Biochemist: The target is CutC, a PF03932 family protein from Flavobacteriales, or possibly one domain of it. Its sequence is: MLIEICANSLESAVNAEKAGADRIEFCLELGLGGITPSFGMLKTIREHISIPVHVLVRPRSGDFYFSDFEFEGMLRDIELCKELGFDGIVSGVLTQNFSLDLRRTALLIKEASGLCFTFHRAFDWVADPLLVLRQLEDLGVQRILSSGQQRTALQGIELLSDLKSMASNCAIMPGGGVNLANVLTFKNAGFDCVHLSAATLQEVGLNKENLPMSYSPYLEERCRITSNAAIISEIVNKVK

The starting design is a 76-residue minibinder: MTDDEFINILFEIVLIIKRARRELGESTEEKDKALFFFMIDFDEKKKIELLVILMKELERVGDKEDIERIRRALAQ

Co-folded model of the target and the binder:
């Protein structure tokens, strides 16, 4: 069984390679579920990691119904990953109604031509996972990362097993809450690979006198954050 | 129904046809390529004309469940 590590930094990727991981999914901001790494991080990891690296292409936290600007950025990020010589792309796009966006998925796959394409945990939000499995296979997707539409892959193992038995050309990769205590359950169930961060928290020496840099109202996954043109115009007019 | 929802249904029909042709032994690399390029280079101005063509093929090769699901989606 292959081990894919979701690495959120060069340090995490180096640790994963030294520990014998088979593949990296590279992202930033694990606390948001992962977003696309910056160009500088992408260039640096190419120079330090020898095992296969698949790059998460996800422009923001929140839902998977992207604007045209956001989607254009995703296509450009895939192009960059191809130019930099990465081994795969991890991405996913849905409609506003949580169905698979077929055209945009086809465009992502075309842009990623020659690379392994993994559809990420947006799959855990789709209304009809058996239908979407068939659609992703027909579009040529190589792998689906899923928790079986549950909080953890262990809780979702029945759906994951059903998907695995129904899949013909697509690998089903359990992810979400995979750890040392439960990994053998997935091996014994016959899964070819699993996905985990194996992350731990280290204190960084901040105290209550360090002002927070995060702003908790903007950490709401159910909301989009957009600068408001009317508010900006009022401020501009006030100081002009 | 929005134009975006209608177009997604057209692409769903394309994928059903692709799978159905493969199951019937009628699939070729050229036919699969043509369907994929259709999705990529879709001309929205021709969406109704294309629906007629796609439904004709869907009714020829599709199974009853897929045909009924598509008809139900289009009736909205």
């Amino acid at each position: 069984m292959l081990i894919e590590i979701c690495a959120n930094s060069l340090e995490s990727a180096v640790n994963a390679e030294k520990a014998g991981a088979d593949r990296i999914e590279f992202c930033l901001e694990l606390g948001l579920g992962g977003i696309t790494p910056s160009f500088g991080m992408l260039k640096t990891i190419r120079e330090h990691i020898s095992i296969p690296v698949h790059v998460l292409v996800r422009p923001r936290s929140g839902d998977f119904y992207f604007s045209d600007f956001e989607f254009e950025g995703m296509l450009r990020d895939i192009e960059l990953c191809k130019e930099l010589g990465f081994d795969g792309i991890v991405s996913g796009v849905l409609t506003q109604n949580f169905s698979l966006d077929l055209r945009r998925t086809a465009l992502l796959i075309k842009e990623a031509s020659g690379l392994c394409f993994t559809f990420h945990r947006a799959f855990d939000w789709v209304a009809d996972p058996l239908l979407v499995l068939r659609q992703l296979e027909d579009l040529g997707v190589q792998r689906i990362l899923s928790s079986g539409q549950q909080r953890t892959a262990l809780q979702g193992i029945e759906l994951l097993s059903d998907l695995k038995s129904m899949a013909s050309n697509c690998a089903i990769m359990p992810g979400g809450g995979v750890n040392l205590a439960n990994v053998l359950t997935f091996k014994n169930a016959g899964f070819d690979c699993v996905h985990l961060s194996a992350a731990t928290l280290q204190e960084v020496g901040l105290n209550k006198e360090n002002l927070p840099m995060s702003y908790s109202p903007y950490l709401e996954e159910r909301c989009r954050i957009t600068s408001n043109a009317a508010i900006i115009s009022e401020i501009v007019n006030k100081v002009k | 129904m929005t134009d975006d929802e209608f177009i997604n249904i057209l692409f769903e029909i394309v994928l059903i046809i692709k799978r159905a042709r493969r199951e019937l032994g009628e699939s070729t690399e050229e036919k699969d390529k043509a369907l994929f390029f259709f999705m990529i280079d879709f001309d929205e101005k021709k969406k109704i004309e294309l629906l007629v063509i796609l439904m004709k093929e869907l009714e020829r090769v599709g199974d009853k469940e897929d045909i009924e699901r598509i008809r139900r989606a289009l009736a909205q």

Where does it sit?

Structural biologist: On a mostly helical patch of the target, where Leu102, Ala106, Leu107, Leu131 and Leu139 lie among charged residues such as Asp101, Arg103, Lys110 and Asp138. All structures and binding outcomes here are computed predictions, not measurements.

Biochemist: What does Arg19Lys/Ile40Val do to the binder?

Structural biologist: It is expected to hurt. In the starting design, Arg19 on binder helix 1 forms a salt bridge with target Asp138 and a hydrogen bond to the backbone of Arg134. Ile40, on binder helix 2, rests against target Ala106, Leu107 and Lys110. Shorter side chains may reach these poorly, but the variant has no reliable placement to inspect.

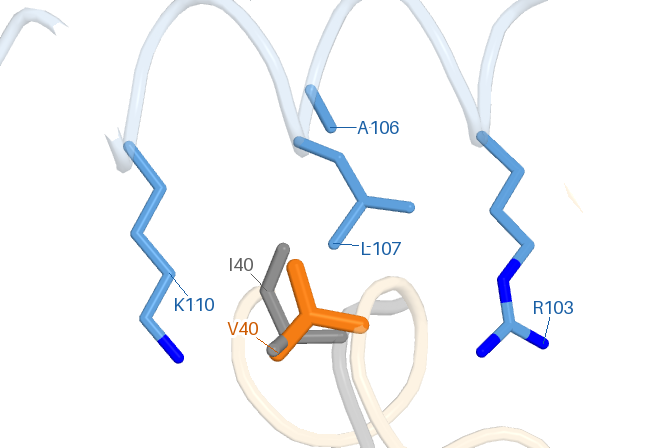
Ile40Val near target Ala106, Leu107 and Lys110, with the old side chain gray, the new one orange and target residues blue. Throughout, dashed lines are the polar contacts of just the one model drawn; a bond that most other predictions lack is treated as absent in the text.

Biochemist: And Phe36Met/Phe37Glu, on helix 2?

Structural biologist: A predicted gain, and it becomes the baseline. Binder Phe36 lies against target Lys110, whereas methionine only grazes Ala106 and Leu139. Neither residue at position 37 holds a steady contact here, though binder Asn8 now nestles against target Leu102. These small shifts don't clearly explain the gain.

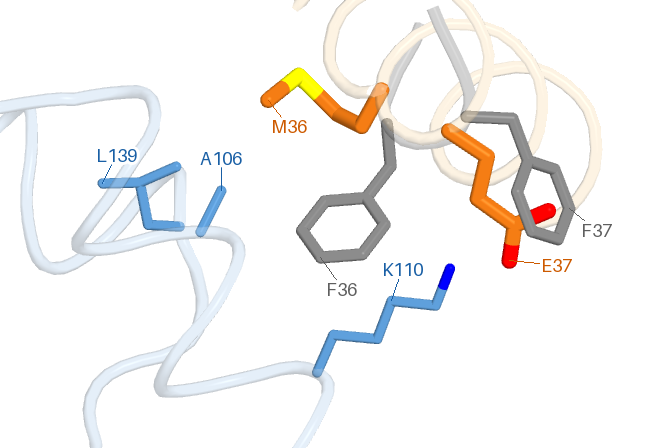
Phe36Met/Phe37Glu with target Ala106, Lys110 and Leu139.

Biochemist: What about Ile7Glu/Leu15Lys, on helix 1?

Structural biologist: That is a large predicted loss. In the baseline, binder Ile7 just brushes target Arg103, while binder Leu15 fits among target Leu102, Gln135, Asp138 and Leu139. The variant cannot be placed with confidence. A charge among those leucines is plausibly costly, but either swap could contribute.

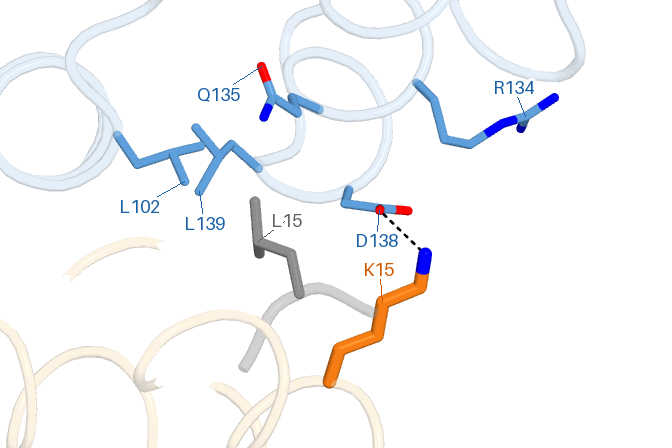
Leu15Lys with target Leu102, Gln135, Asp138 and Leu139.

Biochemist: How does Asn8Ala/Ile40Tyr fare?

Structural biologist: It is predicted to be damaging. Asn8, on binder helix 1, hydrogen-bonds to the target backbone at Leu100 and Leu102, which alanine's methyl group cannot do. The tyrosine keeps a backbone hydrogen bond to target Arg103 and contact with Ala106, but trades Leu107 for Lys110. Two other links disappear: binder Glu5's hydrogen bond to target Asn97, and binder Glu44's salt bridge to target Arg103. New contacts between binder Met39 and that arginine apparently don't compensate.

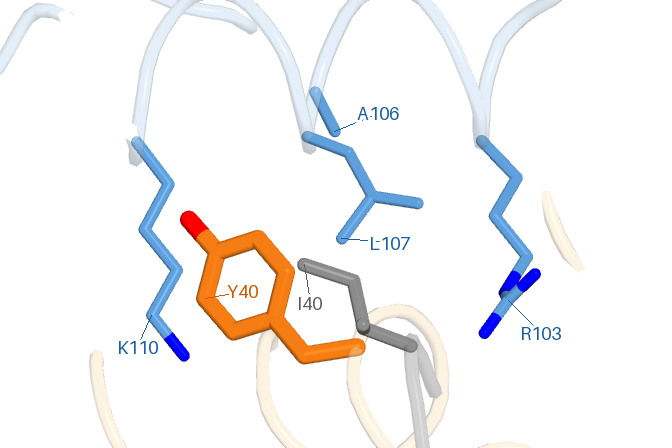
Ile40Tyr beside target Arg103, Ala106, Leu107 and Lys110.

Biochemist: And Asn8Asp/Phe11Ala?

Structural biologist: This pair is expected to hurt badly. The aspartate gives up the backbone hydrogen bonds and puts a negative charge near target Asp101. Phe11, on binder helix 1, spans target Leu102 and Arg103, while alanine reaches only the leucine. Binder Glu5 and Glu44 again lose their partners. Repulsion and reduced packing may both matter.

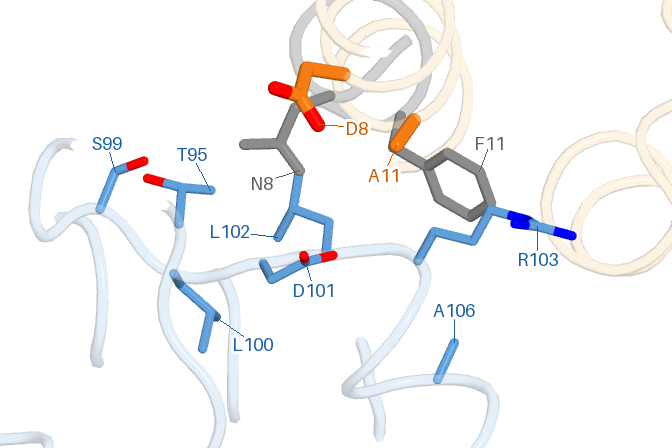
Asn8Asp/Phe11Ala with target Leu100, Asp101, Leu102 and Arg103.

Biochemist: What happens with Asn8Ile/Arg19Trp?

Structural biologist: The predicted loss is large. Isoleucine lacks the amide that bonds to the target backbone, and tryptophan lacks the charge that pairs with target Asp138. That explanation is an inference, since no dependable bound arrangement emerges.

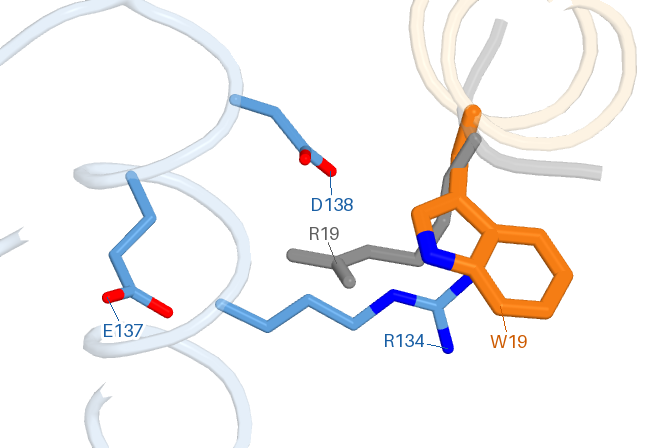
Arg19Trp near target Arg134, Glu137 and Asp138.

Biochemist: What about Ile40Leu alone?

Structural biologist: It is predicted to be advantageous and joins the baseline. Isoleucine touches target Ala106 and Leu107 and has a backbone hydrogen bond to Arg103. Leucine retains only Leu107, so the contacts don't account for the gain. Perhaps it suits the helix better because it branches farther from the backbone.

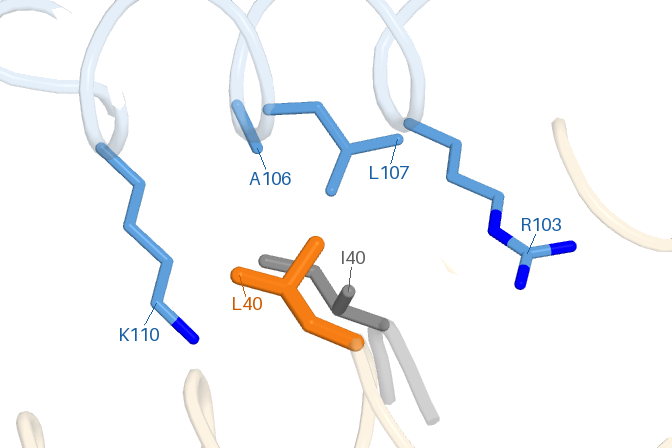
Ile40Leu with target Arg103, Ala106, Leu107 and Lys110.

Biochemist: And from there, Leu40Val?

Structural biologist: A predicted loss, so leucine stays. Valine keeps target Leu107 and adds Lys110, and binder Met36 and Met39 pick up contacts too, so touching more need not mean a better design. Like isoleucine, valine branches right beside the backbone, which fits the idea that helix preference matters here.

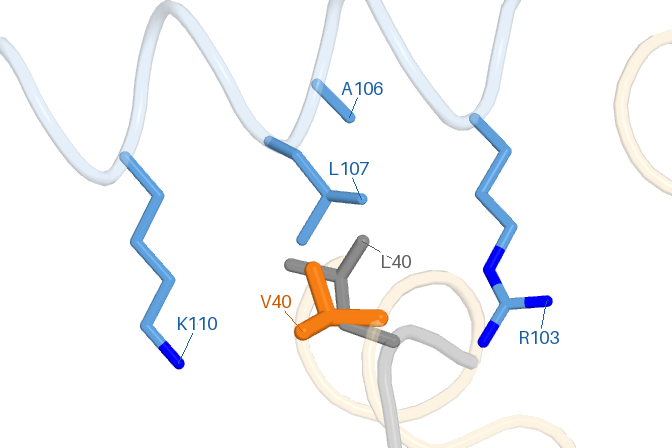
Leu40Val with target Arg103, Ala106, Leu107 and Lys110.

Biochemist: How about Phe11Leu/Leu15Arg?

Structural biologist: It is predicted to be severely damaging. It removes the ring lying across target Leu102 and Arg103, and introduces a charge where binder Leu15 meets target Leu102 and Leu139. Both could disrupt the hydrophobic contact, though the variant's placement is too uncertain to tell.

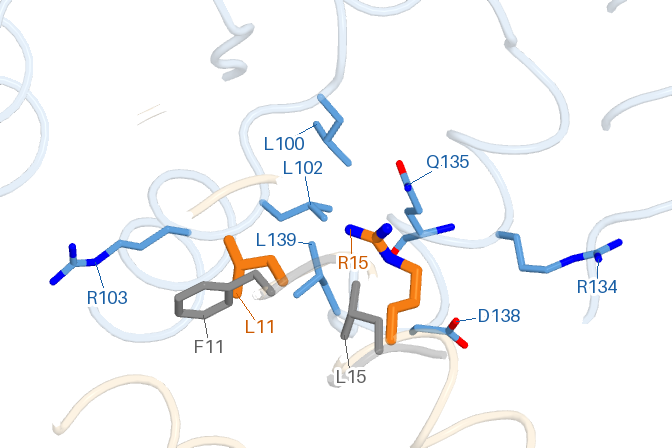
Phe11Leu/Leu15Arg, laid onto the earlier design's pose, with target Leu102, Arg103, Gln135, Asp138 and Leu139.

Biochemist: What does Asp41Asn/Ile48Asp do?

Structural biologist: It is expected to help, and both swaps carry forward. These positions, on binder helices 2 and 3, have no lasting contact with the target before or after. Binder Ile7 does settle against target Arg103, so the effect may be indirect, and neither swap can be credited alone.

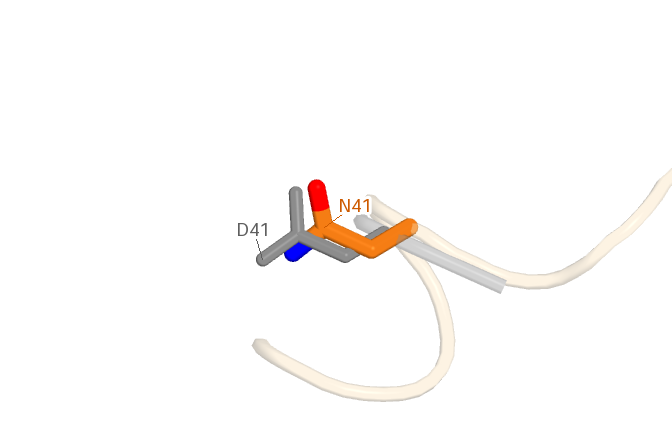
Asp41Asn, with no target residue close enough to be drawn.

Biochemist: And Phe11Asp?

Structural biologist: A large predicted loss. Aspartate still touches target Leu102 and Arg103, and even forms a salt bridge with the arginine. But binder Glu44 and Ile7 lose their hold on that residue, and binder Leu15 leaves target Gln135, while binder Met39 and Phe42 gain contacts. A new charge pair seems a poor substitute for a broad nonpolar ring.

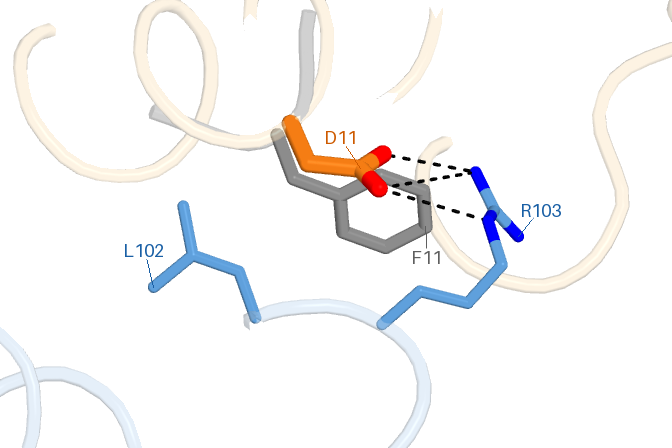
Phe11Asp beside target Leu102 and Arg103.

Biochemist: What about Phe11Leu by itself?

Structural biologist: That too is expected to hurt greatly. Leucine reaches the same two target residues, yet binder Ile7 parts from target Arg103, and binder Glu5 from target Asn97. Hydrophobicity alone appears insufficient, so the ring's size or flat shape probably matters.

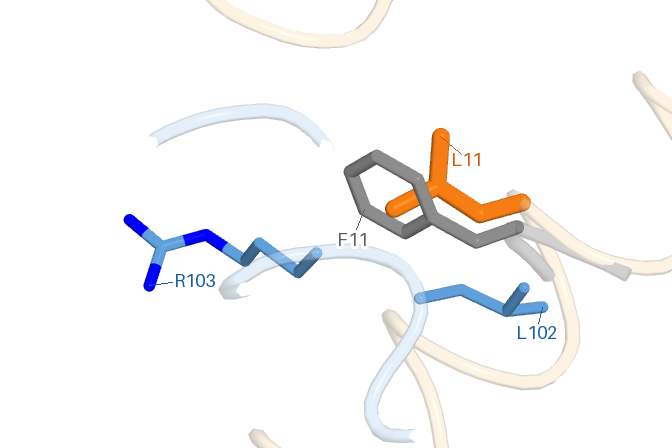
Phe11Leu beside target Leu102 and Arg103.

Biochemist: How does Glu12Asp/Lys46Tyr come out?

Structural biologist: As a predicted gain, making it the baseline. Position 12, on binder helix 1, touches target Leu102 with either acid, and loop position 46 has no steady contact either way. The visible change is mostly at binder Asn8, which gains hydrogen bonds to target Asp101 and the Arg103 backbone while losing the one to Leu100. Binder Asn8 and Leu15 also stop packing against target Leu102. The rearranged bonds may explain the gain, but which swap causes them is unresolved.

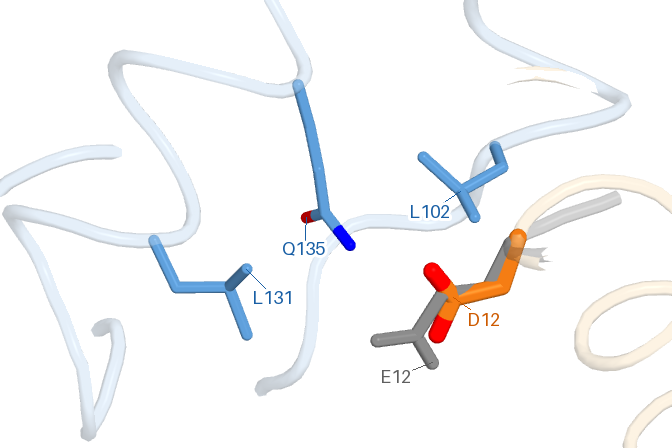
Glu12Asp with target Leu102, Leu131 and Gln135.

Biochemist: And Asn8Asp/Glu44Tyr?

Structural biologist: It is predicted to be damaging. Aspartate keeps the bonds to the target backbone at Leu102 and Arg103, but replaces the hydrogen bond to Asp101 with a meeting of like charges. Tyr44, in a binder loop, leans on target Arg103 without glutamate's salt bridge. Either change could worsen the electrostatic match.

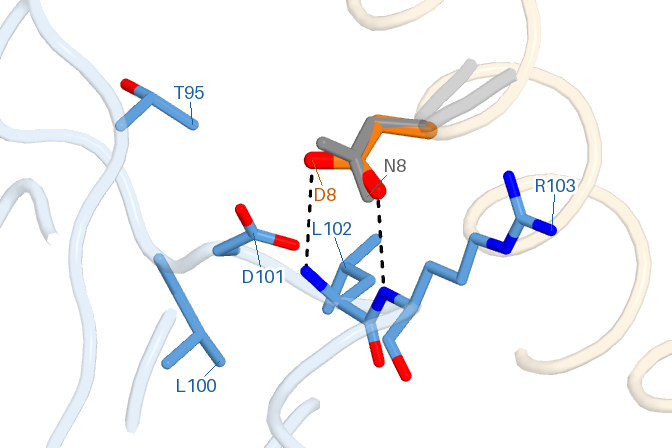
Asn8Asp near target Asp101, Leu102 and Arg103.

Biochemist: What about Arg69Lys, on helix 4?

Structural biologist: It brings a large predicted loss. Arginine lies against target Leu131, which lysine scarcely reaches, although binder Leu15 regains target Leu102. Since the charge is unchanged, arginine's length or flat guanidinium group may be what counts, but the contacts hardly explain so large an effect.

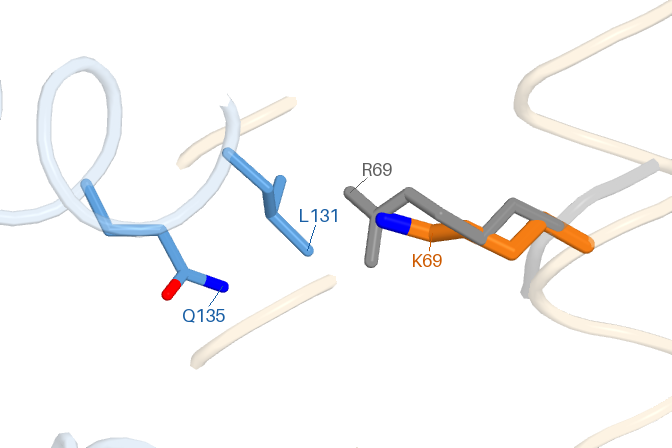
Arg69Lys with target Leu131 and Gln135.

Biochemist: Which design is best overall?

Structural biologist: The one carrying Glu12Asp/Phe36Met/Phe37Glu/Ile40Leu/Asp41Asn/Lys46Tyr/Ile48Asp, a large predicted gain over the start. Its sequence is: MTDDEFINILFDIVLIIKRARRELGESTEEKDKALMEFMLNFDEKYKDELLVILMKELERVGDKEDIERIRRALAQ

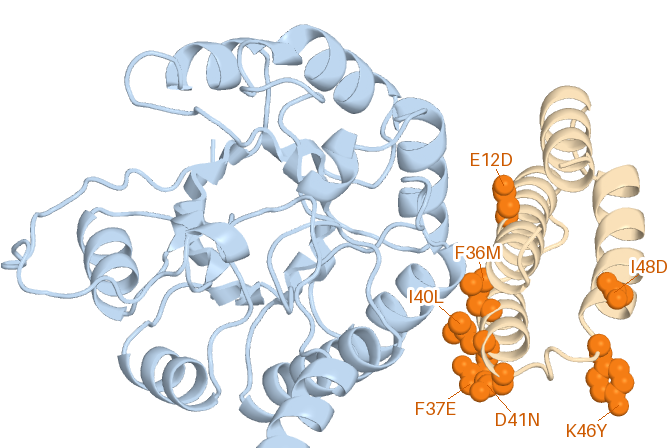
The whole final complex, with the target pale blue, the binder pale orange and side chains that differ from the start as orange spheres.

Biochemist: So what does this target want from a binder?

Structural biologist: On binder helix 1, the predictions favor an aromatic Phe11 across target Leu102 and Arg103. They also favor a neutral amide at position 8 beside target Asp101, a nonpolar Leu15 against target Leu139, and Arg19 paired with target Asp138, though those preferences rest on double swaps.

Elsewhere they favor arginine at binder position 69 against target Leu131, and leucine at 40, which in the final design meets target Ala106, Leu107 and Lys110. There, binder Glu37 and Glu44 form salt bridges with target Lys110 and Arg103 respectively, although neither is changed in isolation.

They argue against a smaller side chain at binder position 11, branching next to the backbone at 40 and lysine at 69, and more tentatively against an acid at 8 or a positive charge at 15.